Researcher: The target is a DUF1905 domain-containing protein from Actinomycetes: MEEKKFTAKLETTADDGAWTYITWPESAEFFGTRKSVKVAGTIDGQEFKTSFLPMGGGVHMLPVKAAILSAIDKKAGDTVEVHLKERL

The starting binder is a nanobody: EVQLVESGGGLVQAGGSLRLSCAASGSISGYLLSRWYRQAPGKQRELVASILGDDMITYVDSVKGRFTISRDNAENTLYLQMNSLKPEDTAVYYCWDILSGDIKEEYWGQGTQVTVSS

A model of the two together, with the target as the first chain:
């Protein structure tokens, strides 16, 4: 997989299972699949390994752990830089 | 047509263990969000555990350290490992999923009874 950088806005849900995520509209075209894709990379320089989860319509969402949000001091509504380094 | 099928419930003594399974049938592209809920007699349904992605997991405080939610994406099956069971855990347990793909629709299992005797 070629490396990729893009910016995205942190989003959240407002329910009892709330979580923070980003979406990537070009994701299915980039990955060549509409299934989950496990990746490694950085969010604002913080390392992560997790999966892009398909939402339908060729879009994936990437959940962002609380530890990463704390490390970069950001929350929903803020913009982050995503650097995808490898597909696992 | 996607259906959720629960199994693994039953009667167990306090301190015992049960493993609940929730298998998704039909053709799915994957999971977006999975949860276990429970409803005790005379009470409202409450969230027990949820899993988003590979490792974004939450539990209600009363089960933390005793219950483990997991998902096998190859088998399209959600699990709840319940250890150190207490009479207070007696309830009907429901699996709940939002499956990924072209439609964001929630699916409920029919429920499986868990009874913990003192």
């Amino acid at each position: 997989m070629e490396e990729k950088k893009f910016t995205a806005k942190l989003e959240t849900t407002a329910d009892d299972g709330a979580w923070t995520y980003i979406t990537w509209p070009e994701s299915a075209e980039f990955f060549g699949t509409r299934k989950s894709v496990k990746v490694a990379g950085t969010i604002d320089g913080q390392e992560f390994k997790t999966s892009f989860l398909p939402m339908g319509g060729g879009v994936h969402m990437l959940p962002v752990k609380a530890a990463i949000l704390s490390a970069i001091d950001k929350k929903a509504g803020d913009t982050v830089e995503v650097h995808l380094k490898e597909r696992l | 047509e996607v259906q959720l099928v629960e199994s693994g419930g039953g009667l167990v003594q306090a301190g015992g263990s049960l493993r609940l399974s929730c298998a998704a049938s039909g053709s799915i592209s994957g999971y977006l969000l999975s949860r276990w809920y429970r409803q005790a007699p005379g009470k409202q349904r409450e969230l027990v555990a949820s899993i988003l992605g590979d490792d974004m997991i939450t539990y209600v405080d009363s089960v933390k350290g005793r219950f483990t939610i997991s998902r096998d994406n190859a088998e399209n099956t959600l699990y709840l490992q319940m250890n150190s069971l207490k009479p207070e855990d007696t309830a009907v347990y429901y699996c709940w999923d939002i499956l990924s793909g072209d439609i964001k629709e929630e699916y409920w299992g029919q429920g499986t009874q868990v009874t913990v005797s003192s």

How does it sit on the target?

Modeller: It has no reliably placed binding pose. Every structure and outcome here is a computational prediction, not a measurement. Residues are numbered sequentially along each chain, without an antibody numbering scheme. Each mutant is compared with the parent, the best design so far.

Researcher: Take serine 100 to alanine, in the binder's CDR3. Worth it?

Modeller: Not for binding; no real difference is expected. Alanine lacks serine's hydroxyl, but neither version settles into a pose that would show whether this matters.

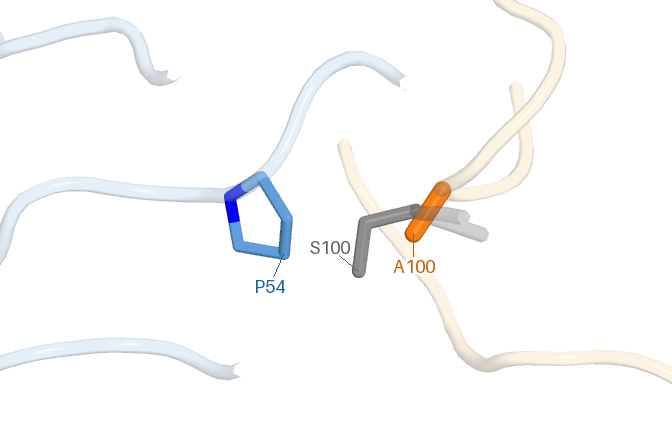
Serine 100 to alanine near target Pro54, with the old side chain gray, the new one orange and target residues blue. The close-ups each come from a single predicted structure, whose polar contacts are dashed; the text goes by what most predictions agree on, which may be fewer bonds.

Researcher: Would lysine 104 to asparagine, also in CDR3, make it bind any differently?

Modeller: No, predicted binding is essentially the same. A long, positive side chain becomes shorter and neutral, and the binder's placement stays uncertain.

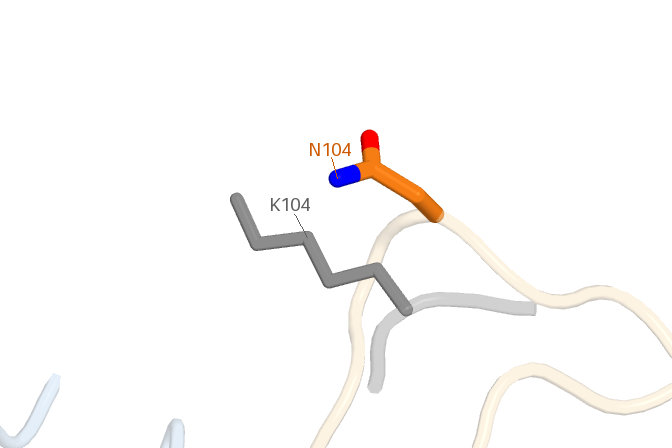
Lysine 104 to asparagine, with the old binder laid onto the new pose and no target residue close enough to draw.

Researcher: Briefly: serine 100 to alanine with lysine 104 to leucine, and binding?

Modeller: No appreciable effect is predicted. CDR3 becomes more hydrophobic, yet gains no dependable contact.

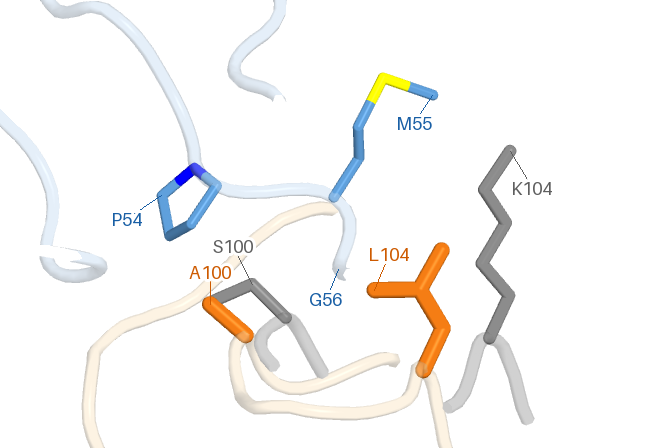
Serine 100 to alanine and lysine 104 to leucine, with target Pro54, Met55 and Gly56.

Researcher: Consider leucine 52 to asparagine, in CDR2. Does it raise, lower or preserve binding?

Modeller: It lowers predicted binding. Losing a hydrophobic side chain may be the cost, though neither design has a firm pose to support that.

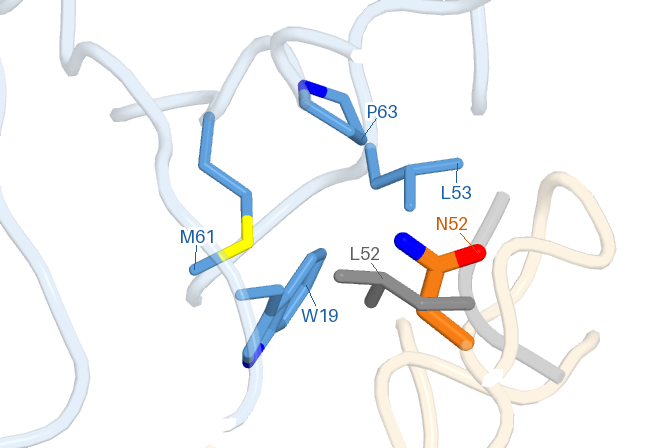
Leucine 52 to asparagine, with target Trp19, Leu53, Met61 and Pro63.

Researcher: Is lysine 104 to leucine with glutamate 105 to valine worthwhile?

Modeller: Not for binding, which is expected to hold about level. Replacing two opposite charges in CDR3 with hydrocarbon leaves the pose unresolved.

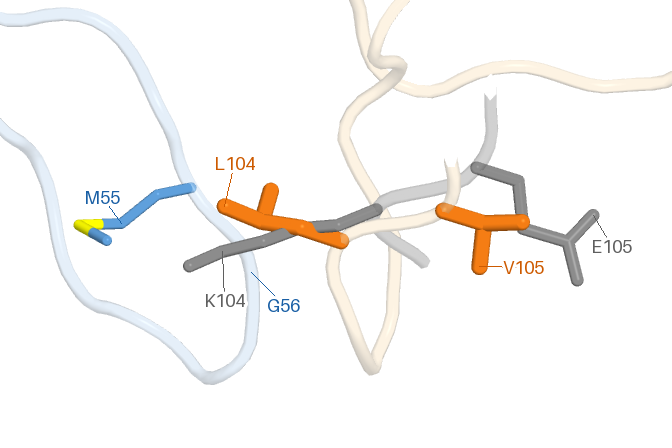
Lysine 104 to leucine and glutamate 105 to valine, with target Met55 and Gly56.

Researcher: Would arginine 35 to glutamine, in CDR1, alter binding?

Modeller: Yes, it is predicted to bind more weakly. Glutamine can hydrogen-bond but cannot form a salt bridge, so the charge may matter. No partner can be identified in these uncertain poses.

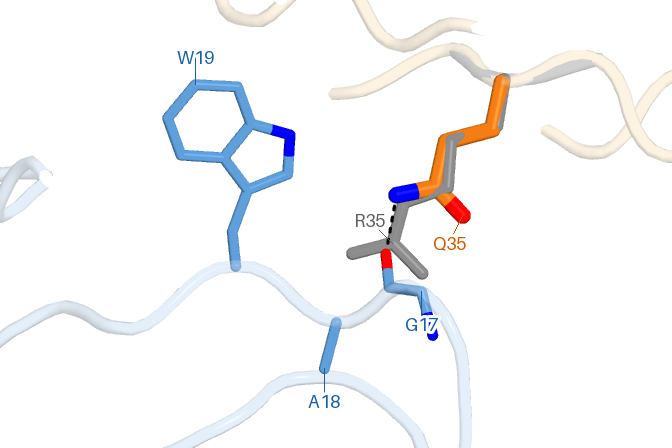
Arginine 35 to glutamine, with the old binder laid onto the new pose beside target Gly17, Ala18 and Trp19.

Researcher: What about leucine 32 to lysine in CDR1, with glycine 101 to lysine in CDR3?

Modeller: The pair impairs predicted binding. It adds positive charge at the expense of a hydrophobic residue and a flexible one. With no settled pose and both changed together, neither can be singled out.

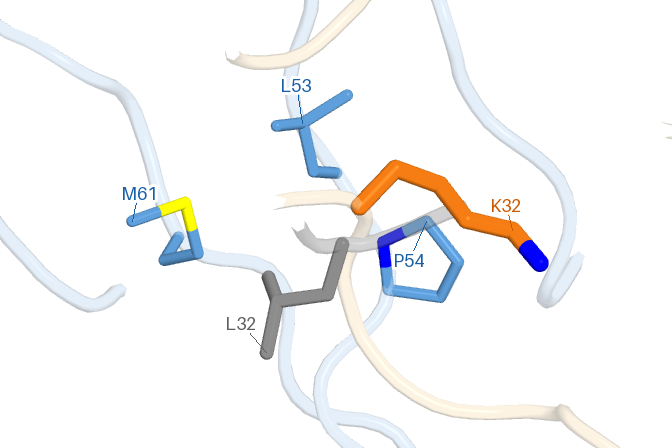
Leucine 32 to lysine, with target Leu53, Pro54 and Met61.

Researcher: Consider leucine 52 to lysine. Does binding rise, fall or hold?

Modeller: It is predicted to fall. Contacts remain undefined, but asparagine and lysine both doing worse suggests that this position prefers a nonpolar side chain.

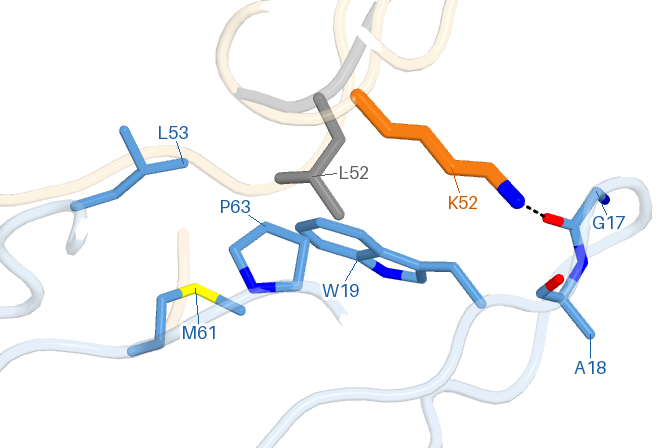
Leucine 52 to lysine, with target Gly17, Ala18, Trp19, Leu53, Met61 and Pro63.

Researcher: Next door in CDR2, is glycine 53 to arginine worth making?

Modeller: Probably not; binding is predicted to drop. Arginine adds bulk and charge and restricts the backbone, but without a trustworthy pose the cause stays open.

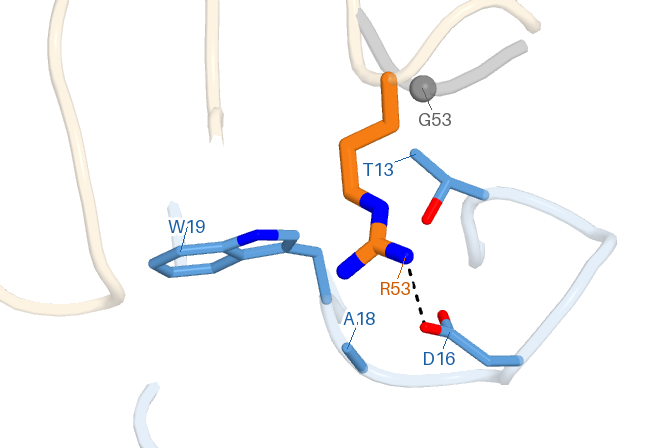
Glycine 53 to arginine, with the old binder laid onto the new pose beside target Thr13, Asp16, Ala18 and Trp19.

Researcher: Would threonine 58 to asparagine in CDR2, plus serine 100 to alanine, bind any differently?

Modeller: No, about the same in the predictions. One polar side chain replaces another, CDR3 loses a hydroxyl, and the binder still finds no definite seat.

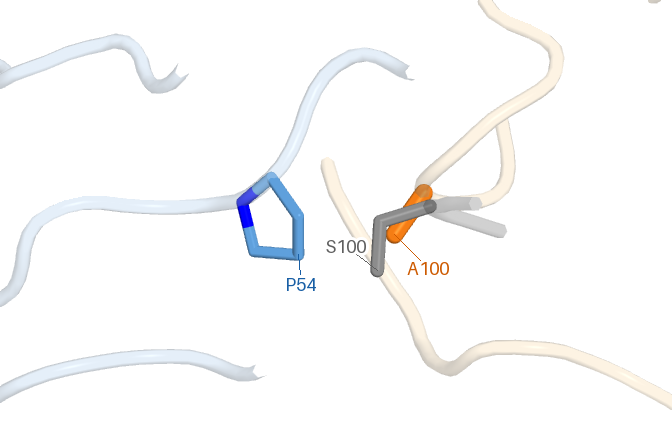
Serine 100 to alanine, with target Pro54.

Researcher: And serine 29 to arginine in CDR1, with leucine 52 to methionine?

Modeller: Little effect on binding is predicted, and placement remains unclear. Methionine being tolerated fits a nonpolar preference at 52, although the arginine could mask a gain or loss. The starting design is still the parent.

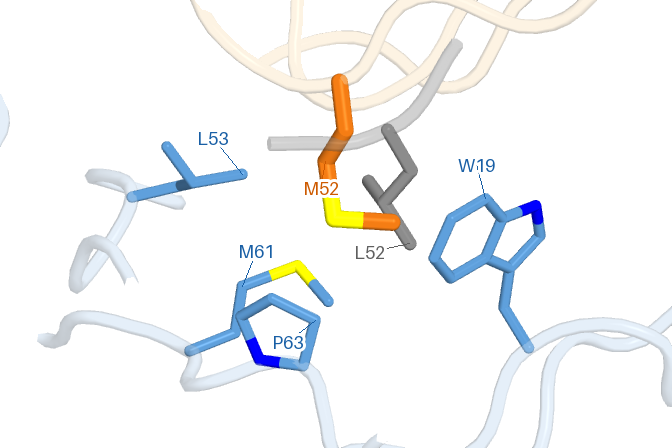
Leucine 52 to methionine, with target Trp19, Leu53, Met61 and Pro63.

Researcher: Consider threonine 58 to asparagine with leucine 99 to isoleucine, in CDR3. Does that raise, lower or preserve binding?

Modeller: It raises predicted binding, and this mutant becomes the parent. A credible pose now emerges, with the binder's Asn58 resting against target Trp19. Its Ile99 makes no consistent target contact, though branching near the backbone might shape CDR3. Asn58 brought no gain alongside Ala100, and Ile99 is untested alone, so the credit goes to the pair.

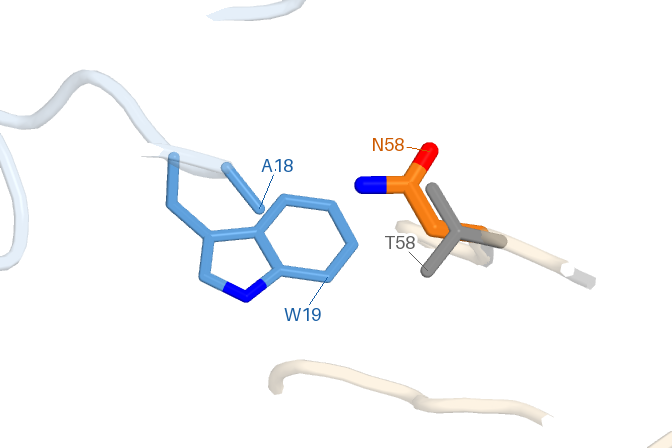
Threonine 58 to asparagine, with target Ala18 and Trp19.

Researcher: On that parent, is tyrosine 31 to aspartate in CDR1, with serine 100 to tyrosine, worth it?

Modeller: Probably not; weaker binding is predicted. In the parent, binder Tyr31 only grazes target Leu53, while binder Ser100 hydrogen-bonds to the backbone of target Pro54. The mutant loses its defined pose. A large ring may fit poorly so near the target's backbone, but the aspartate could also contribute.

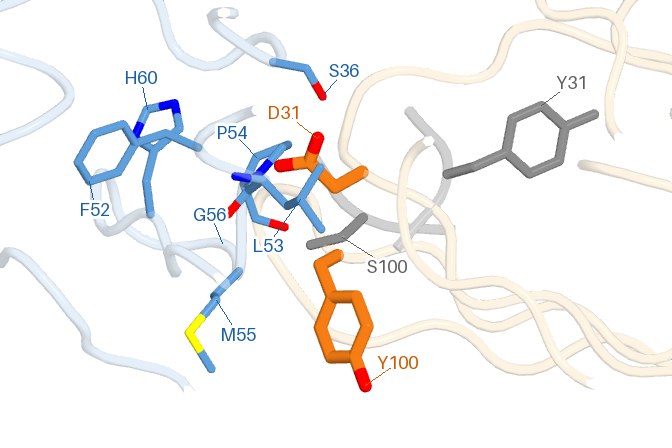
Tyrosine 31 to aspartate and serine 100 to tyrosine, with the mutant laid onto the parent's pose beside target Ser36, Phe52 to Gly56 and His60.

Researcher: Would serine 100 to lysine alone make a difference?

Modeller: Yes, it is predicted to bind more weakly. The pose holding the hydrogen bond to target Pro54 is no longer reliable. I infer that a small side chain suits this spot. Alanine was neutral, but in designs with no clear pose, so it says little about the hydroxyl.

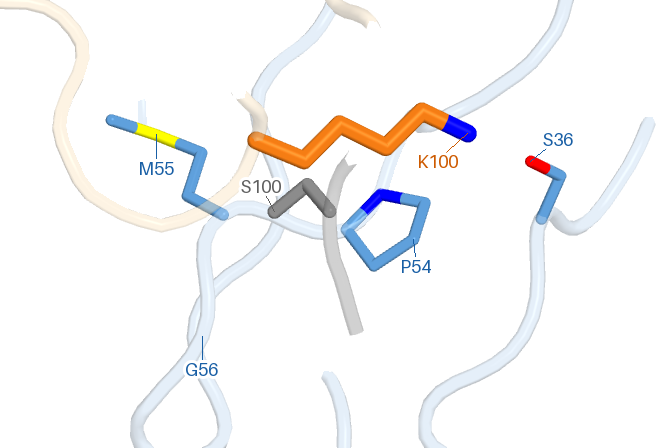
Serine 100 to lysine, with target Ser36, Pro54, Met55 and Gly56.

Researcher: Briefly: leucine 52 to histidine with serine 100 to arginine?

Modeller: That impairs predicted binding severely, and the pose becomes uncertain. The parent's Leu52 nestles against target Trp19, Leu53, Met61 and Pro63, a hydrophobic patch that would suit a polar ring poorly. Arginine also puts bulk where the binder's Ser100 meets the target backbone. Both fit the earlier trends, but their shares cannot be separated.

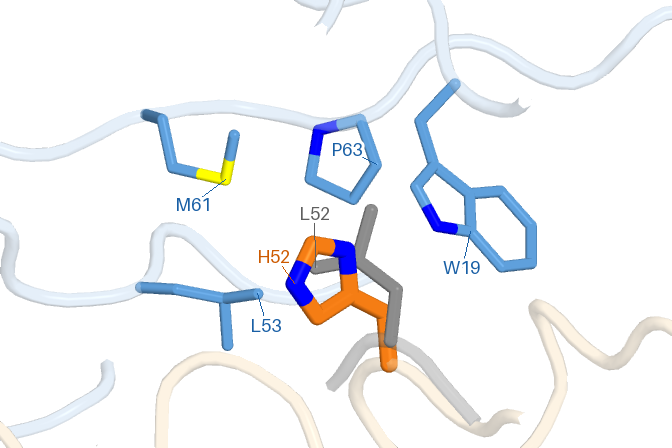
Leucine 52 to histidine, with the mutant laid onto the parent's pose beside target Trp19, Leu53, Met61 and Pro63.

Researcher: Consider aspartate 102 to threonine, in CDR3. Does binding go up, go down or stay put?

Modeller: Down, by prediction. The parent's Asp102 forms a salt bridge with target Arg34 and a backbone-to-backbone hydrogen bond with target Gly57. The mutant has no dependable pose. Threonine cannot supply the negative charge, and may also favor a different loop shape.

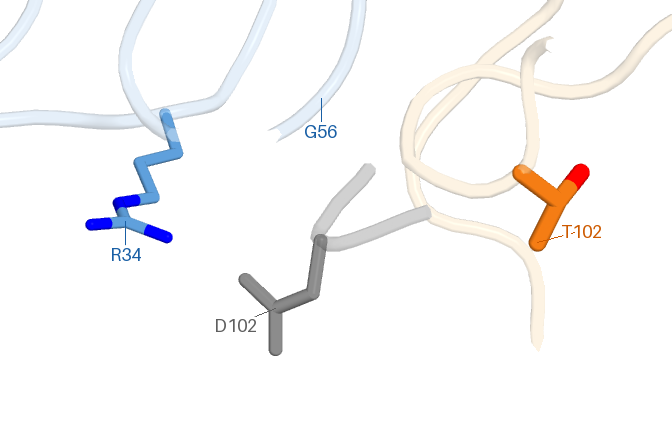
Aspartate 102 to threonine, with the mutant laid onto the parent's pose beside target Arg34 and Gly56.

Researcher: Is leucine 32 to isoleucine with aspartate 102 to asparagine worth trying?

Modeller: Probably not; binding is expected to decline, and the pose again loses definition. The parent's Leu32 lies against target Leu53 and Met61, where isoleucine's different branching may fit less well. Asparagine keeps aspartate's shape without the charge that pairs with target Arg34. That agrees with the threonine result, though either change could be responsible.

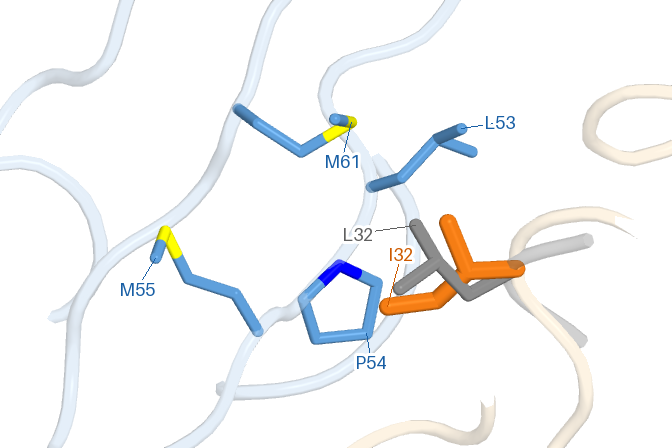
Leucine 32 to isoleucine, with target Leu53, Pro54, Met55 and Met61.

Researcher: Would glycine 30 to serine, in CDR1, shift binding?

Modeller: Yes, it is predicted to bind more strongly, and the mutant becomes the parent. The binder's Gly30 has no lasting target contact. Ser30 hydrogen-bonds to both the backbone and the side chain of target Ser36 and sits against target Pro54. A small hydroxyl side chain seems to bridge a gap that glycine leaves empty.

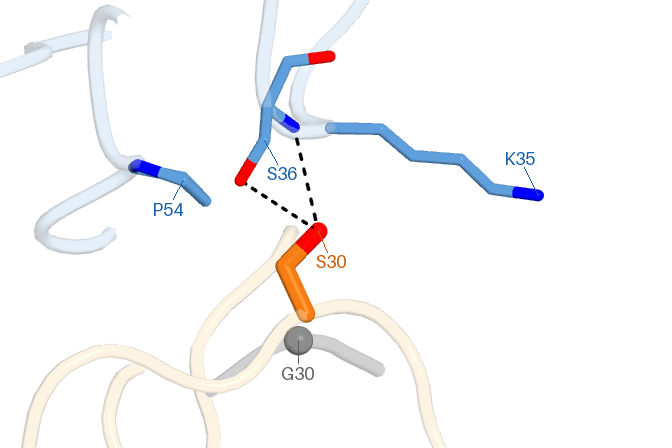
Glycine 30 to serine, with target Lys35, Ser36 and Pro54.

Researcher: And isoleucine 57 to threonine, in CDR2?

Modeller: It improves predicted binding, so it is kept. Both side chains merely brush target Trp19, and the contacts do not explain the gain. Threonine may simply be more comfortable if the position faces water.

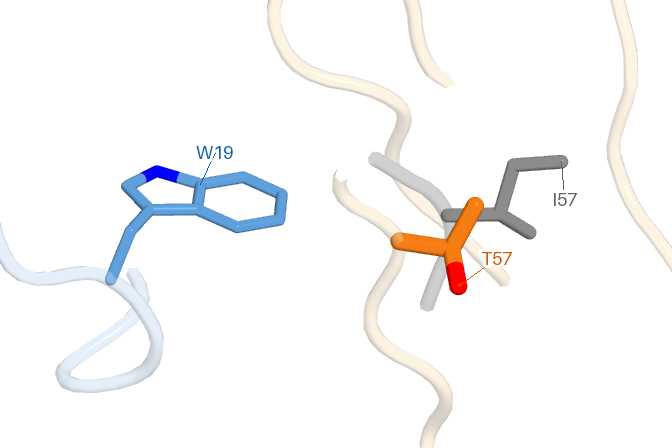
Isoleucine 57 to threonine, with target Trp19.

Researcher: Which design is best overall?

Modeller: The one combining glycine 30 to serine, isoleucine 57 to threonine, threonine 58 to asparagine and leucine 99 to isoleucine. It is predicted to bind far better than the start, though confidence in its interface is only moderate.

Its sequence is: EVQLVESGGGLVQAGGSLRLSCAASGSISSYLLSRWYRQAPGKQRELVASILGDDMTNYVDSVKGRFTISRDNAENTLYLQMNSLKPEDTAVYYCWDIISGDIKEEYWGQGTQVTVSS

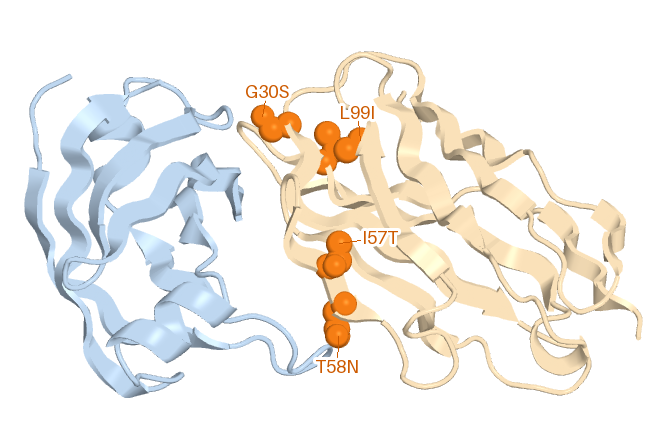
The whole final complex, with the target pale blue, the binder pale orange and side chains that differ from the start as orange spheres.

Researcher: What does this target want from a binder?

Modeller: The predictions favor nonpolar cover for the hydrophobic patch around target Trp19, Leu53, Met61 and Pro63. The binder's Leu52 touches all four, with its Leu32 against Leu53 and Met61. Binder Leu33, Ser50, Met56 and Asn58 gather around target Trp19, and Asn58 is favored in company with Ile99.

Along the target's backbone, they favor small hydrogen-bonding residues. Binder Ser30 reaches the backbone of target Ser36, and binder Ser100 that of target Pro54 and Gly56.

Complementary charges complete the modelled interface. Binder Arg35 pairs with target Asp15 and Asp16, which may explain why glutamine did worse, and binder Asp55 pairs with target Lys65. Aspartate is also favored at binder position 102, although the final model keeps only its backbone bond to target Gly57, leaving the salt bridge to Arg34 in doubt.

On the binder, the predictions argue against polar or charged residues at 52, bulky ones at 100, arginine at 53, and removing the charge at 35 or 102.